# Side-chain replacements in a nanobody against a bacterial heme-binding protein

The target is a heme-binding protein from bacteria, and the binder is a nanobody (VHH) of 113 residues.

Target sequence: MAIKINDFKQISLETVKEMCKAAEEKAKSISISIVFSAVDAGGNLMLLTRMENAFISSIDIAANKAFTALALKQGTHEVTPVIQPGASLYGLQLTNNCRISTFGGGLPIIVDDQVVGAIGVSGGTVEEDMSIAKYALDSINDV

Starting nanobody: QVQLQESGGGLVQAGGSLRLSCAASGNSFRINSYGWYRQAPGKEREFVAAIWWTGLTFYADSVKGRFTISRDNAKNTVYLQMNSLKPEDTAVYYCASDYPFYWGQGTQVTVSS

Computed backbone of the complex, before any changes:
Amino acid sequence: MAIKINDFKQISLETVKEMCKAAEEKAKSISISIVFSAVDAGGNLMLLTRMENAFISSIDIAANKAFTALALKQGTHEVTPVIQPGASLYGLQLTNNCRISTFGGGLPIIVDDQVVGAIGVSGGTVEEDMSIAKYALDSINDV
Amino acid sequence: QVQLQESGGGLVQAGGSLRLSCAASGNSFRINSYGWYRQAPGKEREFVAAIWWTGLTFYADSVKGRFTISRDNAKNTVYLQMNSLKPEDTAVYYCASDYPFYWGQGTQVTVSS
Repeated sequence: MAIKINDFKQISLETVKEMCKAAEEKAKSISISIVFSAVDAGGNLMLLTRMENAFISSIDIAANKAFTALALKQGTHEVTPVIQPGASLYGLQLTNNCRISTFGGGLPIIVDDQVVGAIGVSGGTVEEDMSIAKYALDSINDV
Repeated sequence: QVQLQESGGGLVQAGGSLRLSCAASGNSFRINSYGWYRQAPGKEREFVAAIWWTGLTFYADSVKGRFTISRDNAKNTVYLQMNSLKPEDTAVYYCASDYPFYWGQGTQVTVSS
């Protein structure tokens, strides 16, 4: 019996760079400075950029948002309600060496029902980070 | 743009059941997650249940075992089956998609003693 293997798809660095450019343009348009992060389908860092004047704390936060979105196959904004006291995943944020982000700004990149990578944005309010991440994700539908 | 329309609310006696529906339209992005939230008079909106695009479901402790969230992808519709209803379940129930970006207008559920 032969070894059975699976095929997996990965997001390209070229596409990640295009998303990063879009995220930075959106951040500039609303006068905030961000950190943008992207991970591959295995959760490994592909790109992290910090705009000048972005908070140093946003480096780790953006990376964790990308990791979380990949690991849970879910936008980090949708983690928030399920980890509250009295919800079924309370305590999730303490797992994975505390890398699970519990607020918006991380999004999985999904092609043909497969997660091929994920992105994370930190630097503004949760709402601003979420809008920038969505804008970046939407930008790759035009390429 | 996602548009969400709830239905199925109403008046029911304690111990009764209702099924809420949420029809989603206008979304070309096929991977959607949905949730139900509720707001009782004088209280903050609270999480009730969620169903992620992966099929995972989540419930607030206050409704676990009594409520069931499900989805019909062919109809772009999400359901909340509510059994063993209590007066404290009285609230406006909101459907949400891609929380917190898209909300329905809400449907009233009233559970009488």

The site centres on a largely helical stretch of the target from L72 to V82, followed by a loop from G86 to L89. Strand residues I110 and V115, loop residue D113 and helix residue K134 complete it. Numbering runs sequentially along each chain and follows no antibody scheme.

All structures and effects on binding described here are computed, and none is measured. Each candidate is built on the reference, meaning the best design so far, and is compared with it.

## I31->P

Replacing binder I31 in CDR1 with proline improves predicted binding. Both side chains rest against target I110, so the differences lie elsewhere. Binder F47 gains contact with target A87, and binder Y99 with target P81. Binder R30, however, loses its salt bridge to target D113 and approaches the like-charged K134, while binder D98 loses a backbone hydrogen bond to target E78.

This mixed picture does not clearly explain the gain, although proline restricts the backbone and may steady the loop. The candidate becomes the reference.

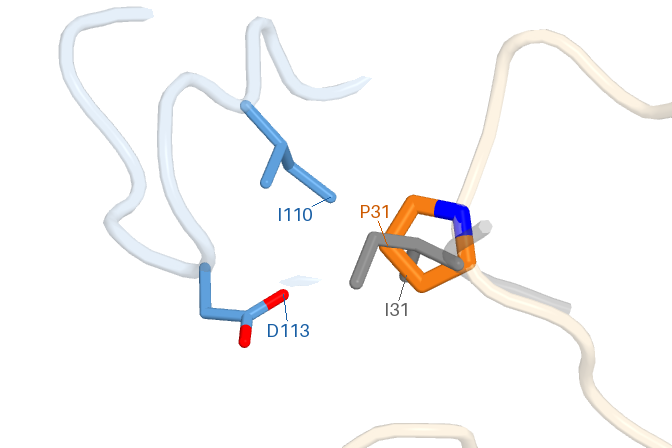
I31->P beside target I110 and D113, with the old side chain in gray, the new one in orange and target residues in blue. Each close-up shows one of several predicted models, with close polar atoms joined by dashes; the text goes by what most predictions agree on, which may be fewer bonds.

## F101->W

With tryptophan in place of binder F101 in CDR3, predicted binding is essentially unchanged. Phenylalanine lies against target H77, M130 and K134, and tryptophan keeps M130 and K134 but gives up H77. The larger ring finds no new partner, which suggests that extra aromatic surface has little use here. The reference keeps F101.

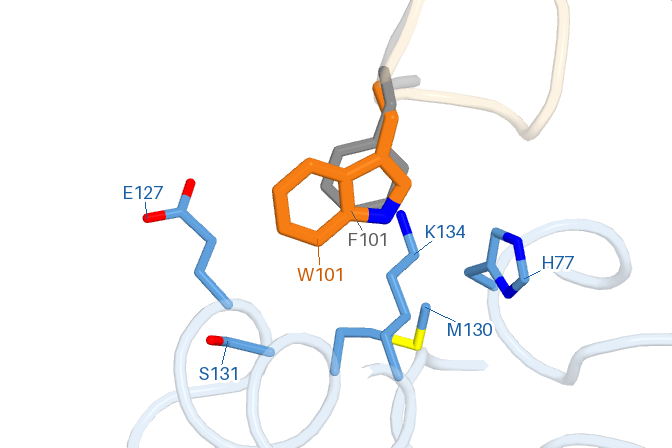
F101->W with target H77, M130 and K134 among the surrounding residues.

## Y59->W

The replacement Y59->W in the binder's CDR2 is predicted to be beneficial. Tyrosine holds target S88 through backbone hydrogen bonds, including a direct link between the main chains. Tryptophan preserves these and also settles against S88, so its broad indole ring plausibly covers this loop better.

Binder F58 loses its own contact with target S88, and binder R30 no longer sits near target K134, which may relieve some repulsion. W59 is carried forward with P31.

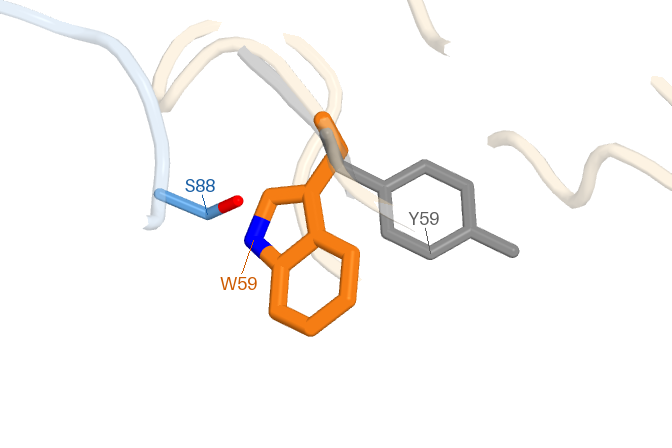
Y59->W next to target S88.

## Y99->F

Changing binder Y99 in CDR3 to phenylalanine is predicted to be neutral. The ring stays against target P81, and a backbone hydrogen bond to target E78 appears without evident benefit. Aromatic faces commonly sit well on proline rings, and the tyrosine hydroxyl seems dispensable for that. Y99 stays.

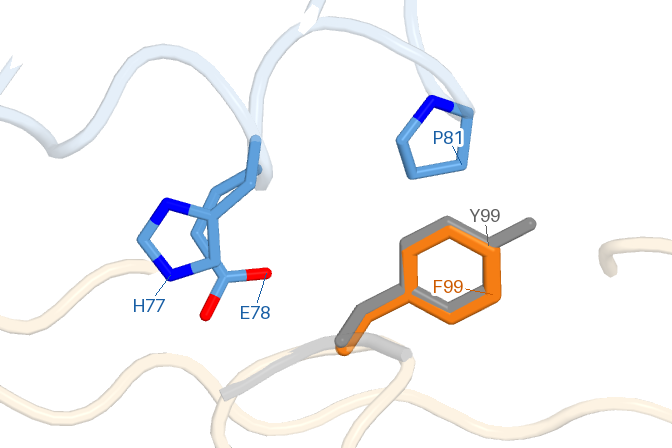
Y99->F near target H77, E78 and P81.

## F58->Y + W59->Q

When binder F58 becomes tyrosine and W59 becomes glutamine, predicted binding is much weaker. In the reference, F58 meets the hydrophobic target residues V82 and L89, while W59 lies on and bonds to target S88. The candidate cannot be placed reliably on the target, so its contacts cannot be read.

A hydroxyl beside nonpolar side chains could be costly, as could the loss of the indole, but the pair does not separate these possibilities. Neither replacement is kept.

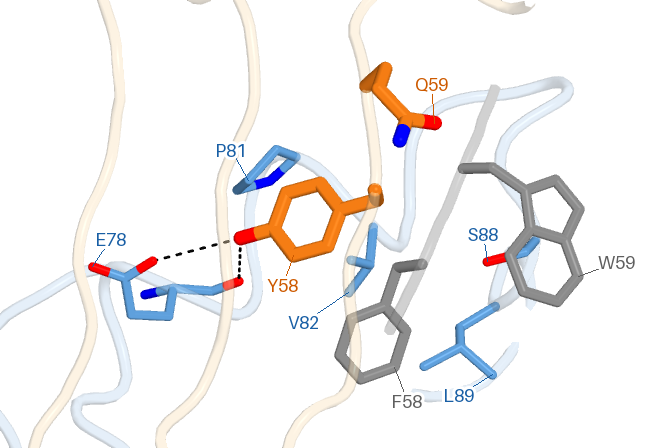
F58->Y + W59->Q with target E78, P81, V82, S88 and L89.

## S33->A + F101->M

Alanine at binder position 33 in CDR1, together with methionine at 101, gives stronger predicted binding. S33 forms hydrogen bonds with target Q74 and E78, whereas A33 simply sits against E78. M101 has no lasting contact with the target, giving up those of F101 with H77, M130 and K134. Binder W53 also gains a backbone hydrogen bond to target Q74.

A buried hydroxyl must shed water to form its bonds, so serine may offer little net gain, and a methyl group may let neighbouring CDR2 seat better. Neither replacement is tested alone, so the credit cannot be assigned. Both enter the reference.

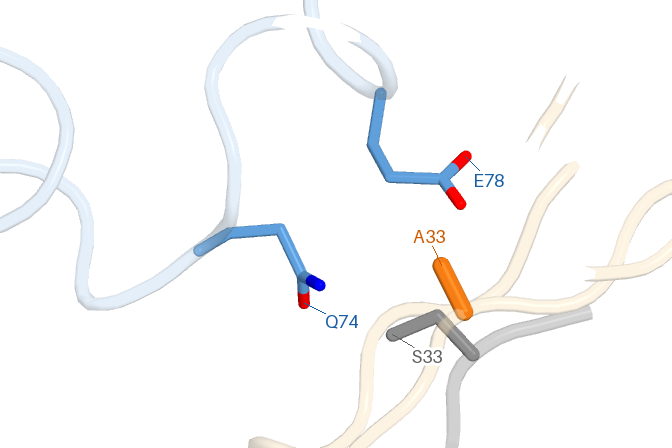
S33->A beside target Q74 and E78.

## W53->A + W59->T

Predicted binding is greatly reduced when the binder's CDR2 takes alanine at 53 and threonine at 59. W53 spans target I110, D113 and V115 and donates a hydrogen bond to the backbone of target K73. Alanine retains only the backbone bond to target Q74. T59 merely grazes the target loop from G86 to S88, without the bonds that W59 makes there.

Separate parts of the site lose their cover at once, which probably accounts for the size of the loss. The reference stands.

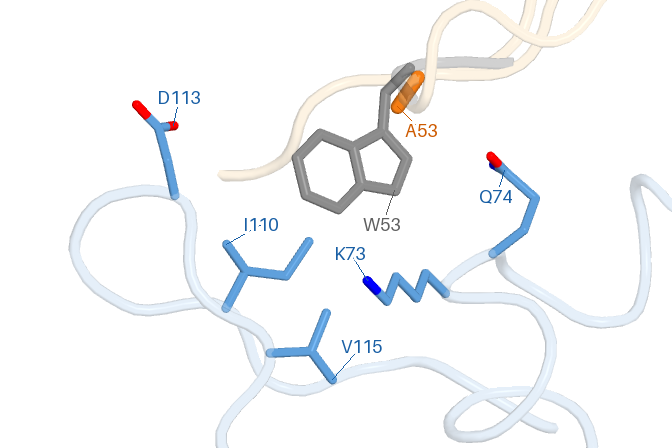
W53->A with target K73, Q74, I110, D113 and V115.

## A33->F

Phenylalanine in place of binder A33 is predicted to be strongly deleterious. The ring keeps contact with target E78 and reaches P81, and binder W52 gains a hydrogen bond to the E78 backbone. However, backbone hydrogen bonds disappear between binder W53 and target Q74, and between binder Y99 and target E78.

The likely reading is that a bulky group wedges into a tight space and displaces its neighbours, at a cost the added contacts do not repay. A33 remains.

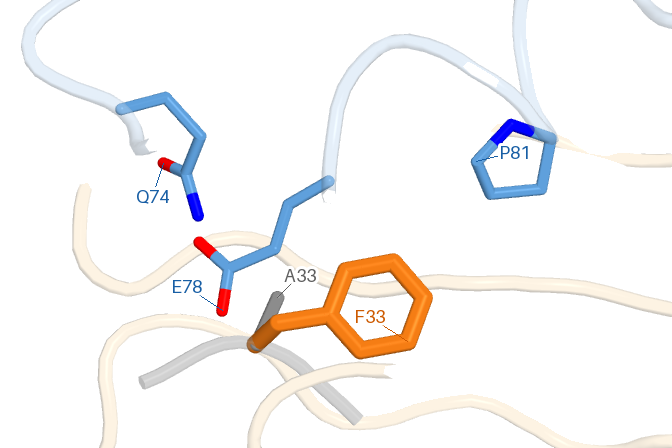
A33->F among target Q74, E78 and P81.

## W53->L

Leucine at binder position 53 makes predicted binding weaker. It touches target Q74 and keeps the backbone bond there, but no longer reaches I110, D113 or V115. It also lacks the indole NH, and the bond to the backbone of target K73 is gone. Binder P31 comes away from target I110, while binder W52 gains contact with target V82.

Hydrophobic character alone appears insufficient here, without tryptophan's reach and hydrogen-bond donor. W53 is retained.

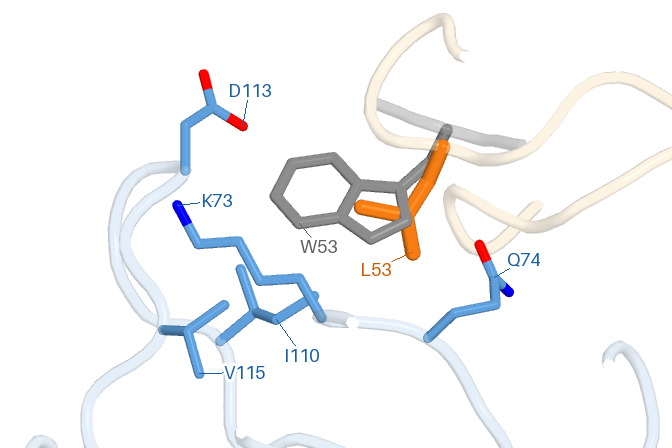
W53->L with target K73, Q74, I110, D113 and V115.

## F58->W + W59->F

Exchanging the binder's adjacent aromatics, to give W58 and F59, reduces predicted binding. W58 still meets target V82 and L89 and extends to S88. F59 keeps the backbone bonds to S88 but no longer rests against it, and binder F29 picks up target K134.

Covering S88 from position 58 may be a poor substitute for covering it from 59, though a poorer fit of W58 itself is also possible. The pair is dropped.

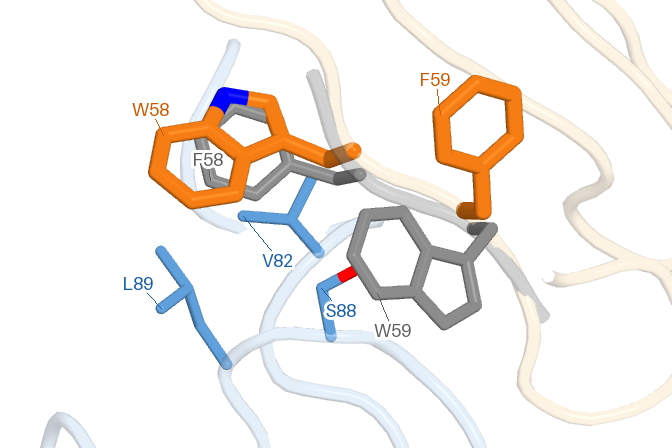
F58->W + W59->F beside target V82, S88 and L89.

## W59->S

On its own, serine in place of binder W59 is predicted to be deleterious. The backbone hydrogen bonds to target S88 persist, and only the close packing with that residue is lost. Together with the tyrosine comparison, this supports the inference that the indole contributes something beyond the main-chain pairing. The reference keeps W59.

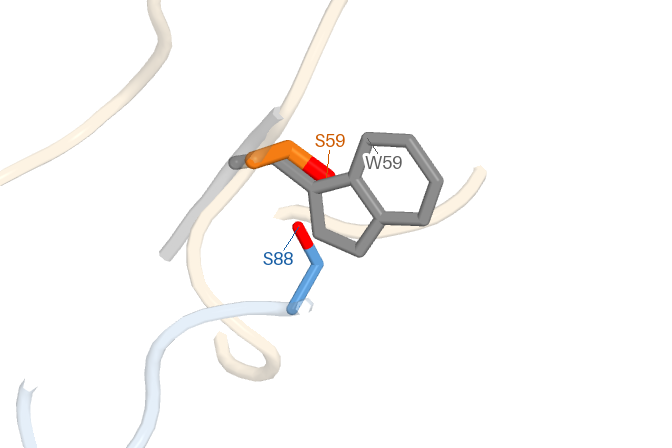
W59->S next to target S88.

## F58->P + Y99->A

Predicted binding is weaker with proline at binder position 58 and alanine at 99. P58 touches the same target residues as phenylalanine, V82 and L89, though with a smaller ring. In the current reference, Y99 lies over target T80 and P81 and has a backbone hydrogen bond to E78. A99 trades all of this for simple contact with E78, and binder F29 gains contact with target K134.

Uncovering the target helix is a plausible cause, but proline could also strain CDR2. Neither replacement is adopted.

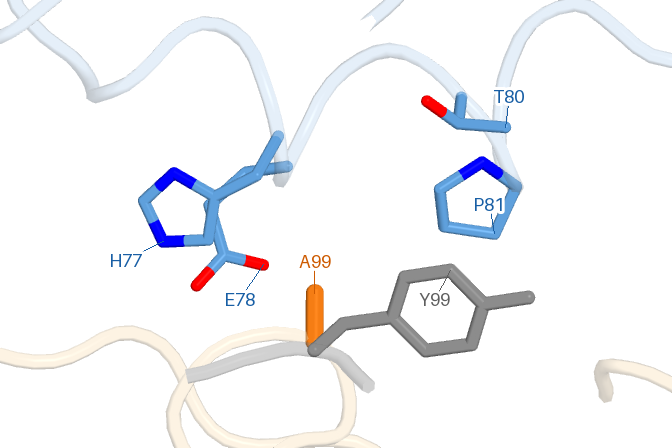
Y99->A near target H77, E78, T80 and P81.

## N32->T

Threonine for binder N32 in CDR1 leaves predicted binding about the same. Either residue only brushes target Q74, so exchanging these small polar side chains presumably disturbs little. N32 stays in the reference.

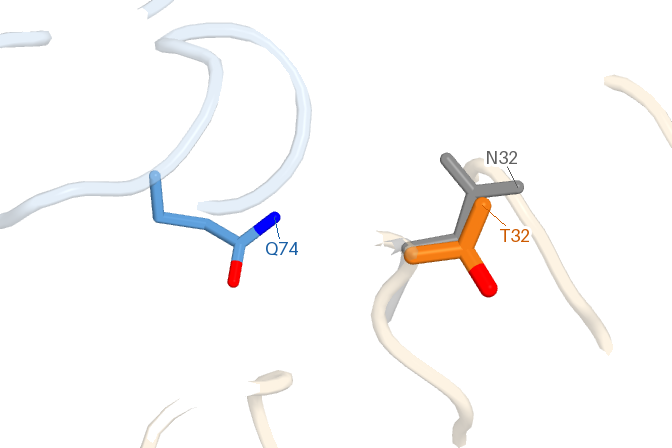
N32->T beside target Q74.

## A33->V

With valine replacing binder A33, predicted binding is much weaker. Valine contacts target E78 as alanine does, but binder W53 loses its backbone hydrogen bond to target Q74. That bond is also missing with serine or phenylalanine at 33.

Valine branches close to the backbone, and even this modest bulk seems enough to disturb the seating of CDR2. The candidate is set aside.

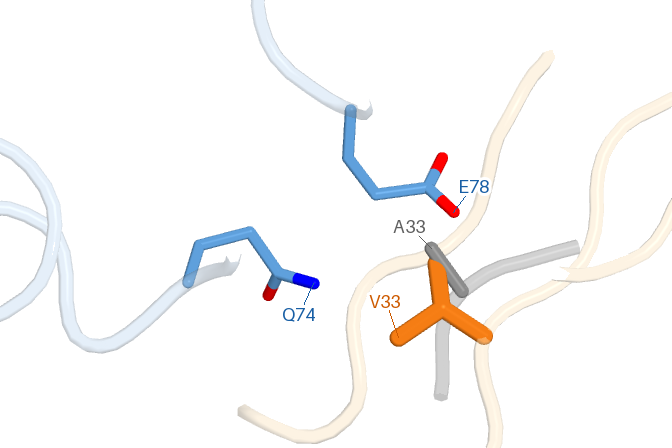
A33->V with target Q74 and E78.

## T54->S

Shortening binder T54 in CDR2 to serine is predicted to be neutral. Threonine leans on target K73, whereas serine makes only glancing contact with target Q74. Binder W53 also loses its hydrogen bond to the K73 backbone.

These K73 interactions therefore seem to count for little, hinting that the value of W53 lies more in the surface it covers. T54 is kept.

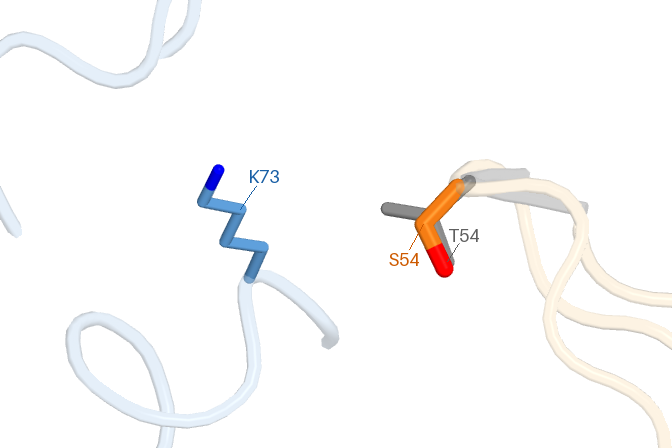
T54->S next to target K73.

## I31->P + S33->A + Y59->W + F101->M

The best design overall carries these four replacements. Its predicted binding is much stronger than that of the starting nanobody, and its interface is modelled with confidence.

Final nanobody: QVQLQESGGGLVQAGGSLRLSCAASGNSFRPNAYGWYRQAPGKEREFVAAIWWTGLTFWADSVKGRFTISRDNAKNTVYLQMNSLKPEDTAVYYCASDYPMYWGQGTQVTVSS

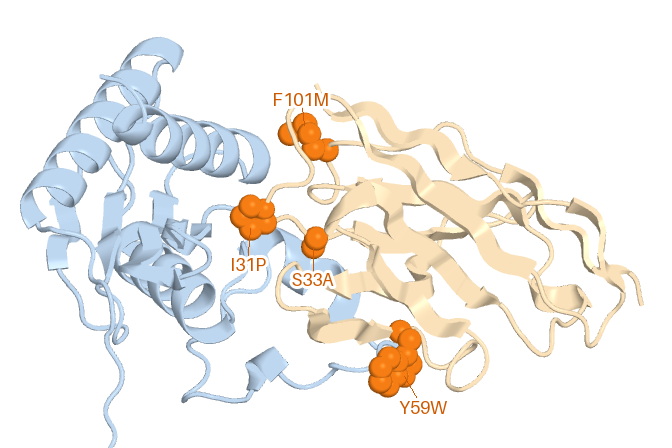
The whole final complex, with the target in pale blue, the binder in pale orange and the side chains that differ from the start as orange spheres.

## What this target wants from a binder

The predictions favor an aromatic CDR2. Tryptophan at binder position 53 reaches target I110, D113 and V115, and tryptophan at 59 covers target S88 while pairing with its backbone. Phenylalanine at 58 suits the nonpolar target residues V82 and L89, although its alternatives appear only in paired replacements. In CDR1, the predictions favor proline at 31, against target I110, and a side chain as small as alanine at 33, against target E78. At 99, either tyrosine or phenylalanine serves over target P81.

Other binder residues support the modelled interface but are never varied. W52, F47 and Y37 lie along the target's helical stretch, D61 pairs with the backbone of target G86, and D98 bonds to target H77 and forms a salt bridge with K134. Binder positions 32 and 54 tolerate the small polar exchanges tried, and 101 appears not to need an aromatic ring.

Above all, the predictions argue against branched or bulky side chains at binder position 33, and against exchanging the tryptophans at 53 and 59 for smaller residues.